How can a binder satisfy a site where greasy side chains lie among charged ones and the exposed backbone of loops? That is the problem facing a 113-residue nanobody against the 3-hydroxymyristoyl/3-hydroxydecanoyl-(acyl carrier protein) dehydratase of Desulfobacter. Every structure and binding outcome here is computed rather than measured.

Target: MTPSVEMADRSGPGYEVSKISMTEASIITARTIFAPESPWFDGHFPDNPIVPGIAQMSMIFDLMQRTMGPGVKLEGFKRVRFKQLIRPNTPISVLIKPAKKTPNRFEYQLTADQKVVCTGFIDIRIGQTVRPPEQGNRM

Starting binder, numbered sequentially like the target: QVQLQESGGGLVQAGGSLRLSCAASGNTSSIYYMGWYRQAPGKEREFVAAIAGYVLTGYADSVKGRFTISRDNAKNTVYLQMNSLKPEDTAVYYCASDGGDYWGQGTQVTVSS

Computed backbone of the complex, before any changes:
Amino acid sequence: MTPSVEMADRSGPGYEVSKISMTEASIITARTIFAPESPWFDGHFPDNPIVPGIAQMSMIFDLMQRTMGPGVKLEGFKRVRFKQLIRPNTPISVLIKPAKKTPNRFEYQLTADQKVVCTGFIDIRIGQTVRPPEQGNRM
Amino acid sequence: QVQLQESGGGLVQAGGSLRLSCAASGNTSSIYYMGWYRQAPGKEREFVAAIAGYVLTGYADSVKGRFTISRDNAKNTVYLQMNSLKPEDTAVYYCASDGGDYWGQGTQVTVSS
């Protein structure tokens, strides 16, 4: 018997990215899509697949790490609003930009079919872990 | 390959200021962020400050409000403005990229009382 999808399903973040960029004002734009085969649809829902809210939030953090480095750490999300359901194979336009008043807070917006489908804020920080210059001596 | 070169260290009286520079050269398109670490004699190397994505900054608690990190993207150079220096800030200051993937050779900062 074929193993469960959880055991076979580790090929990536569960969405695809095209056209990712960041300006000098730290405005990040991306085009993304959740293919129907994505593990994010497991259990969401029988015969009615939708992109879960947690998958959308996971994607935002992953895009931050892709543009600012894997050492960026998640502090949290604030004021997340899910305005429209997102179906498989729906192209998503992502906009992430610095919040005006709060250091290290970014506001984001997802657009699908020319409608805003999700907004929120993500708080991140730079990890402070130091990798030692000598082999095998991690501090 | 990335090379990092620090400059701007020296001897300064307590309460004084210094500005450190870190110039990156080589394949700089693979660098996500740059920062400063320091090591005093007999102590472990510690994080001081870092900058990523032009606006994302982080500071150790011991330097918040006194030190400011900034970058000049045209020159691939990161700066550390150190104000209100204390003898406890005495250390070799190292520039590093991406949490320690690449390191400079260090610049000595000595703060006298």

Problem: Could A52G in CDR2 weaken the interaction?

Solution: Yes, it is predicted to. Binder Ala52 only grazes target Met68 and Ile126, yet the mutant has no reliable pose. Glycine may loosen the loop. Alanine stays.

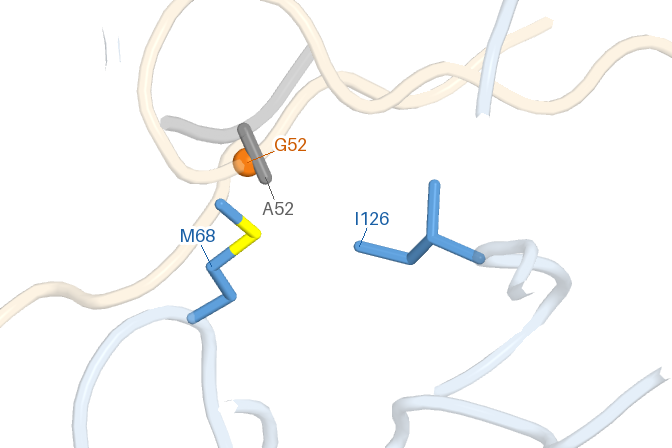
A52G beside target Met68 and Ile126, with the old side chain gray, the new orange and target residues blue. Throughout, dashed lines are the polar contacts of just the one model drawn; the discussion ignores those that don't recur across predictions.

Problem: Assume Y33I/Y54G is introduced. Is binding predicted to drop?

Solution: Yes, a steep drop is predicted. Binder Tyr33 rests on target Ile126, and binder Tyr54 covers target Met22, Thr23 and Glu24. Without both rings, no convincing complex forms, though neither loss can be singled out.

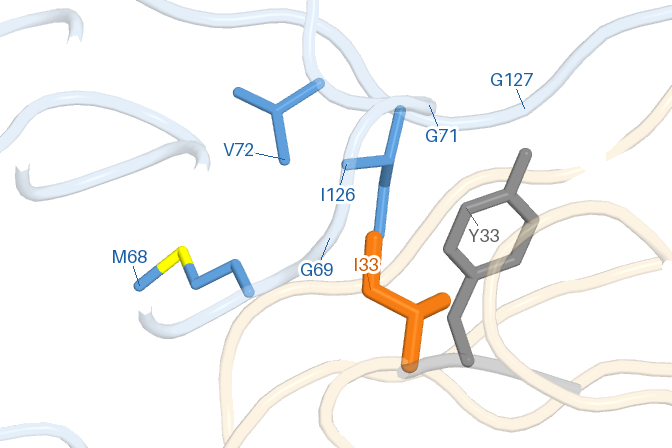
Y33I near target Met68, Gly71 and Ile126.

Problem: Does Y54L alone reduce affinity?

Solution: Yes, predicted affinity falls sharply, and the pose becomes uncertain. Leucine has no polar group and may suit the partly polar patch at target Thr23 and Glu24 less well than tyrosine.

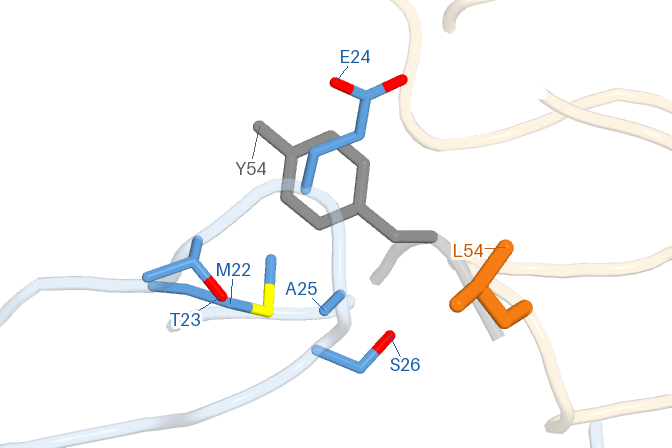
Y54L beside target Met22 through Ser26.

Problem: Does G58W/Y59D give the target a stronger partner?

Solution: No, a far weaker one is expected. Binder Gly58 and Tyr59 just brush target Ile126 and Gln128, respectively, and the mutant cannot be placed reliably. Added bulk or added charge could be responsible.

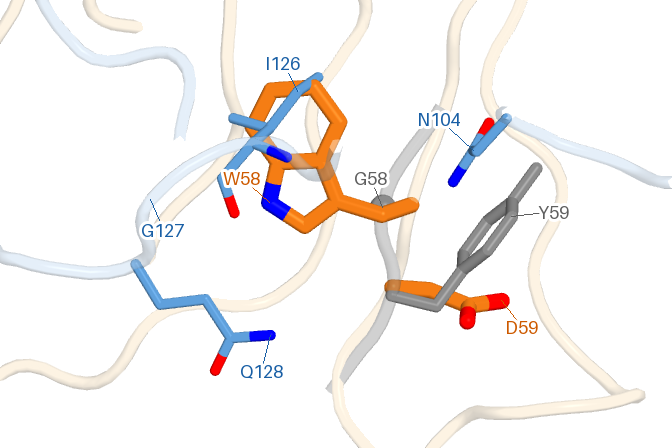
G58W/Y59D laid onto the earlier pose, near target Ile126 and Gln128.

Problem: Does G53Y compromise recognition?

Solution: Yes, severely in the prediction. The backbone of binder Gly53 hydrogen-bonds to target Ser26, while the mutant finds no clear pose. This part of CDR2 may lack room for a ring. The starting binder remains the best design so far.

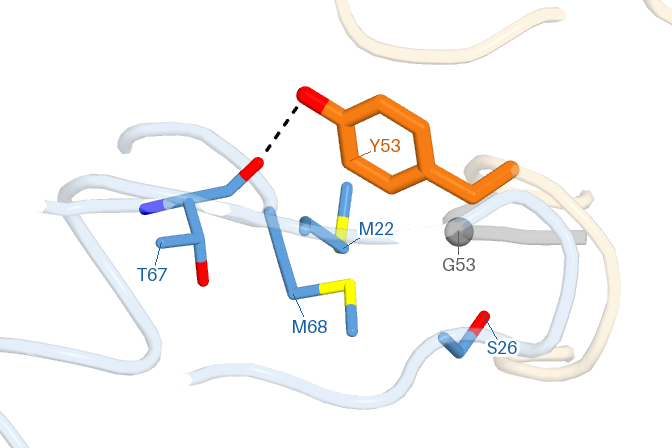
G53Y near target Ser26, Thr67 and Met68.

Problem: Could G58E weaken the interaction?

Solution: Unlikely; it is predicted to strengthen it. Where glycine hardly reaches, binder Glu58 lies against target Ile126 and hydrogen-bonds to the backbone of Ile126 and Gly127. A carboxylate is a natural partner for exposed backbone NH groups, which may explain the gain. G58E is carried forward.

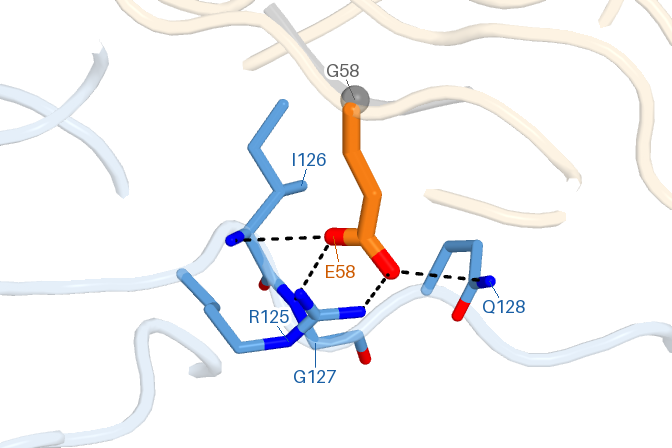
G58E beside target Arg125 through Gln128.

Problem: Assume D98N is introduced in CDR3. Is binding predicted to drop?

Solution: No, it is predicted to rise. Both residues bond through their backbone to target Arg131, so that contact does not explain the gain. Elsewhere, binder Tyr33 gains a hydrogen bond to the backbone of target Thr129, suggesting a small adjustment in fit. D98N is kept.

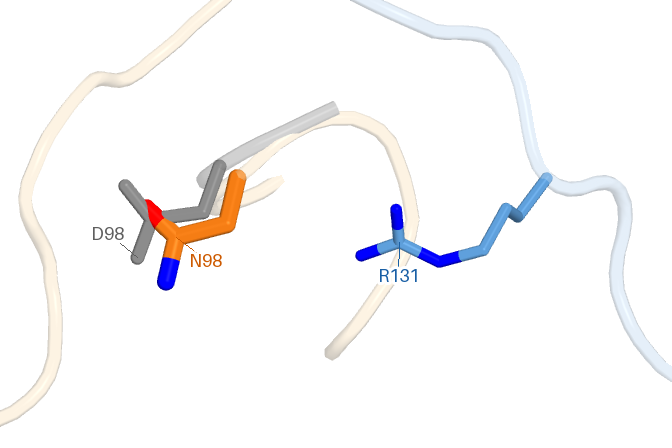
D98N beside target Arg131.

Problem: Does E58W/G99H reduce affinity?

Solution: Yes, computed affinity falls greatly, with no dependable pose. Binder Glu58 bonds to the backbone of target Ile126, and binder Gly99 pairs backbone to backbone with target Arg131. Either new ring might disrupt these bonds.

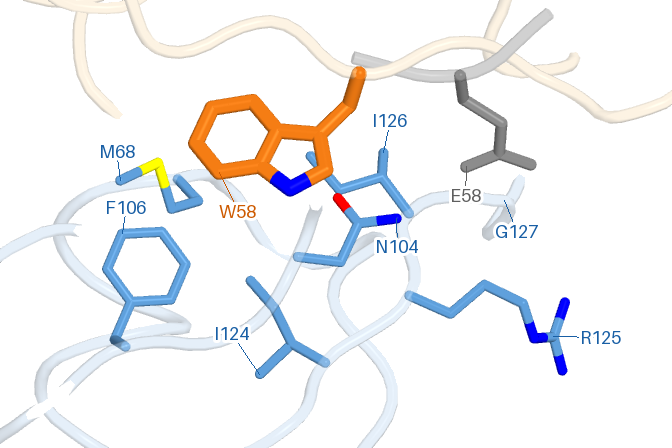
E58W near target Asn104, Arg125 and Ile126.

Problem: Does Y33I/G99Q make a stronger partner than the best design so far?

Solution: Yes, a stronger one is predicted. Binder Ile33 keeps tyrosine's contact with target Ile126 but gives up Gln128 and Thr129. Binder Gln99 bonds to the backbone of target Ile126, whereas glycine pairs with Arg131. Binder Glu58 also gains a salt bridge to target Arg125. Both substitutions are kept, their separate contributions unknown.

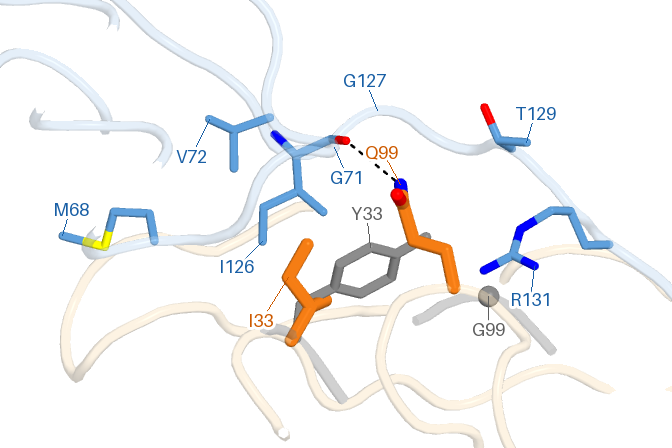
Y33I/G99Q near target Ile126, Thr129 and Arg131.

Problem: Does Q99P compromise recognition?

Solution: Yes, modelled recognition suffers badly. Binder Pro99 loses the bond to target Ile126 and makes no lasting contact. Hydrogen bonds from binder Glu58, Tyr59 and Asn98 vanish too. Proline's rigid backbone, which lacks an NH, may misalign CDR3 along the target loop.

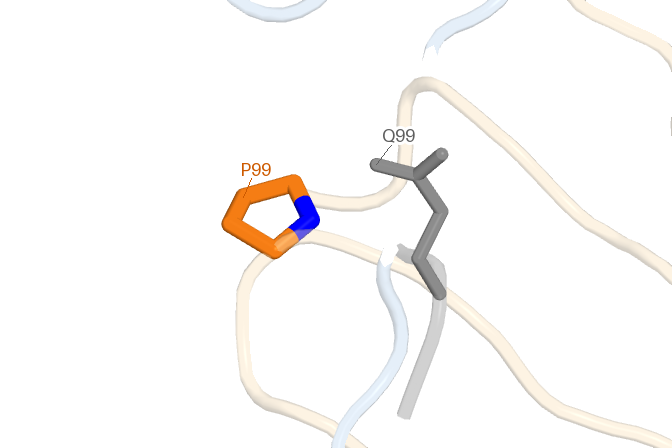
Q99P, with the old binder laid onto the new pose and no target residue near enough to draw.

Problem: Could Y32F/Y54H weaken the interaction?

Solution: Unlikely; predicted binding stays similar. Binder Phe32 retains target Met68 and Gly69 but loses Pro70. Binder His54 loses target Thr23 but keeps Glu24 and the backbone-mediated bond to Ser26. The main contacts seem preserved, but without a gain the mutant is set aside.

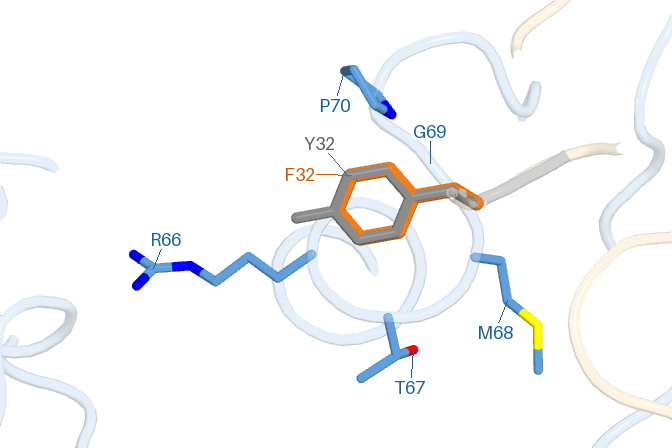
Y32F beside target Met68, Gly69 and Pro70.

Problem: Assume Y32K/Y54T is introduced. Is binding predicted to drop?

Solution: No, it is predicted to rise. Binder Lys32 leaves target Pro70 but still lies on Met68 and Gly69. Binder Thr54 keeps its backbone bond to target Ser26 and trades ring packing for hydrogen bonds to Ser26 and the Glu24 backbone. A hydroxyl on a short side chain plausibly suits this polar edge, although neither substitution is tested alone. Both are carried forward.

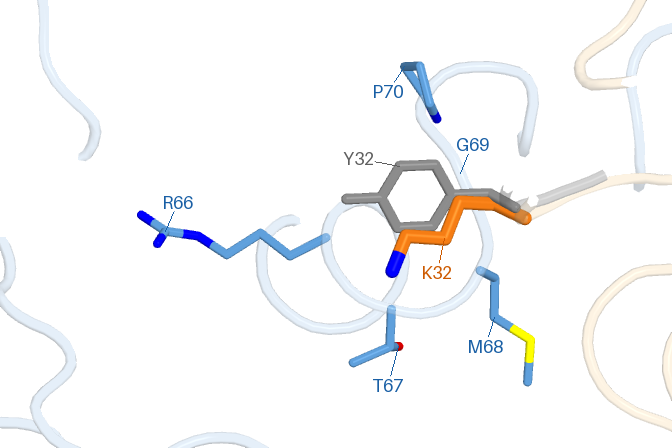
Y32K beside target Met68, Gly69 and Pro70.

Problem: Does E58Y reduce affinity?

Solution: Yes, a large loss is predicted. Binder Glu58 touches target Ile126, forms a salt bridge with Arg125 and hydrogen-bonds to Gln128. The mutant has no trustworthy pose, probably because tyrosine removes the charge and adds bulk.

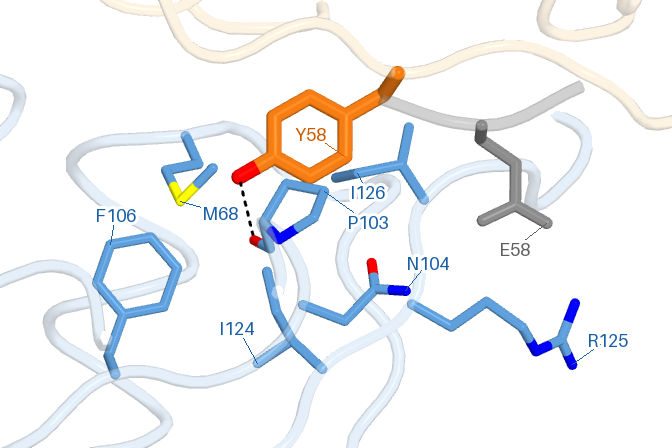
E58Y near target Asn104, Arg125 and Ile126.

Problem: Does N98E/Q99N give the target a stronger partner?

Solution: No, a weaker one is expected. Both positions lose their backbone bonds to target Arg131. Binder Glu98 instead meets target Pro70, while the shorter Asn99 loses the bond to target Gly127 and merely skims Val130. CDR3 appears to shift, through either substitution or both.

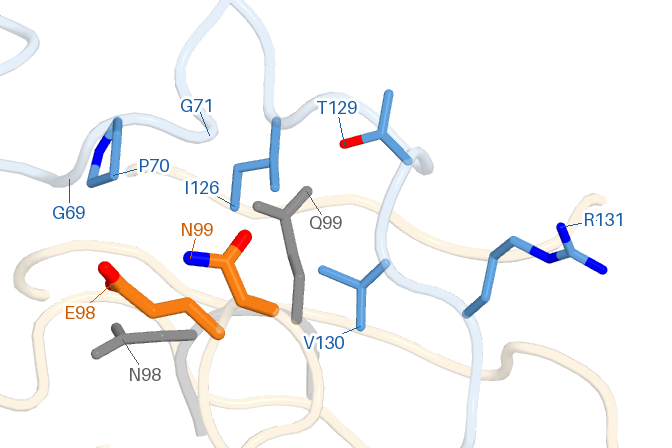
N98E/Q99N near target Pro70, Val130 and Arg131.

Problem: Does I33Y/E58D compromise recognition?

Solution: Yes, predicted recognition is far poorer. Binder Tyr33 gains target Met68 but loses Gly71 and Ile126. Binder Asp58 keeps its bond to target Gln128 but lacks the Arg125 salt bridge. Aspartate may be too short, though the pairing leaves the cause open.

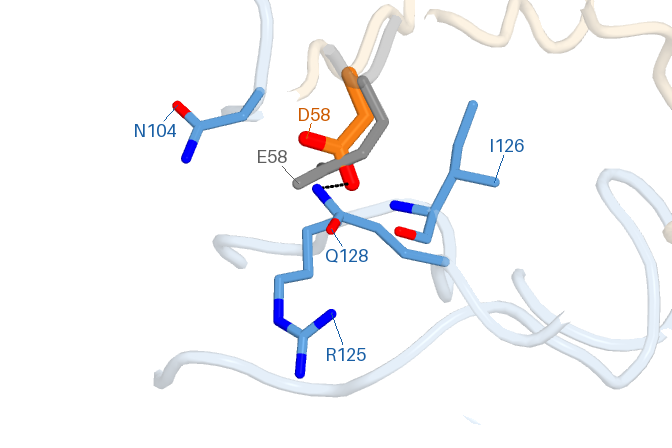
E58D near target Arg125, Ile126 and Gln128.

Problem: Could L56E/G100L weaken the interaction?

Solution: Yes, it is predicted to weaken it greatly, leaving no credible pose. Binder Leu56 nestles against target Asn104, Ile124 and Ile126, while binder Gly100 scarcely meets target Arg131. Burying a charge between isoleucines is probably costly, but the added leucine may also interfere.

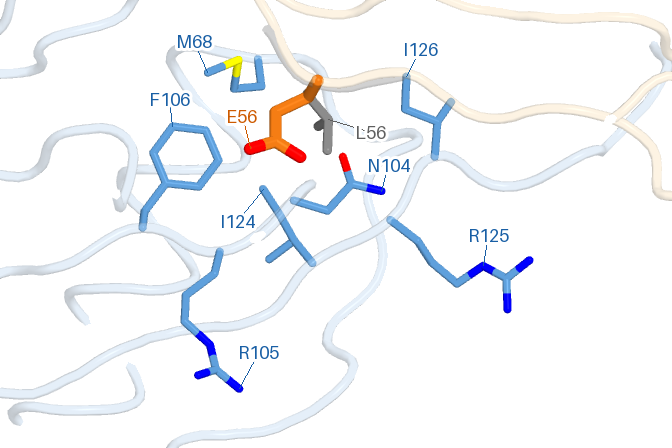
L56E laid onto the earlier pose, near target Asn104, Ile124 and Ile126.

The best design overall carries Y32K/Y33I/Y54T/G58E/D98N/G99Q and is predicted to bind far better than the starting binder.

Final sequence: QVQLQESGGGLVQAGGSLRLSCAASGNTSSIKIMGWYRQAPGKEREFVAAIAGTVLTEYADSVKGRFTISRDNAKNTVYLQMNSLKPEDTAVYYCASNQGDYWGQGTQVTVSS

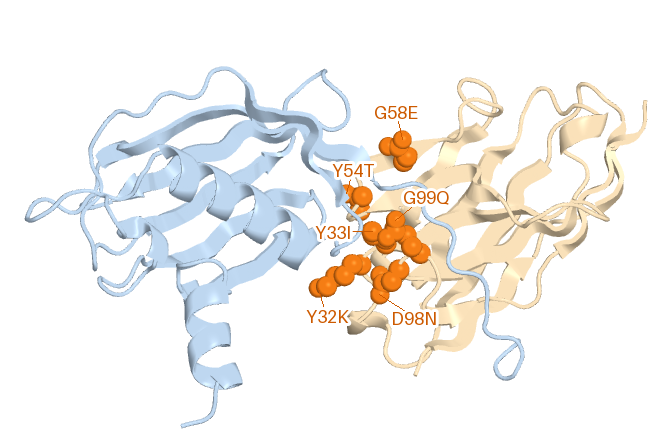
The final complex, with the target pale blue, the binder pale orange and side chains that differ from the start as orange spheres.

The predictions favor a nonpolar center with polar edges. Binder Ile33, Ala50, Ala52 and Leu56 gather around target Ile126, while binder Val55 covers target Pro98 and Phe106. At binder position 58 they favor glutamate, which reaches target Arg125 and Gln128. They also favor the small, hydrogen-bonding Thr54 against target Glu24 and Ser26, in company with binder Lys32.

Along the target loop from Gly127 to Pro133, the favored binder has the neutral amides Asn98 and Gln99, whose backbones bond to target Arg131, and Asp101, which pairs with that arginine's charge. Its framework aromatics Tyr37, Phe47 and Trp103 line the same loop.

In the binder, the predictions argue against glycine at 52, tyrosine at 53, leucine at 54, aromatic rings at 58 and proline at 99. Glutamate at 56 and aspartate at 58 also look unfavorable, though that evidence comes only from double mutants.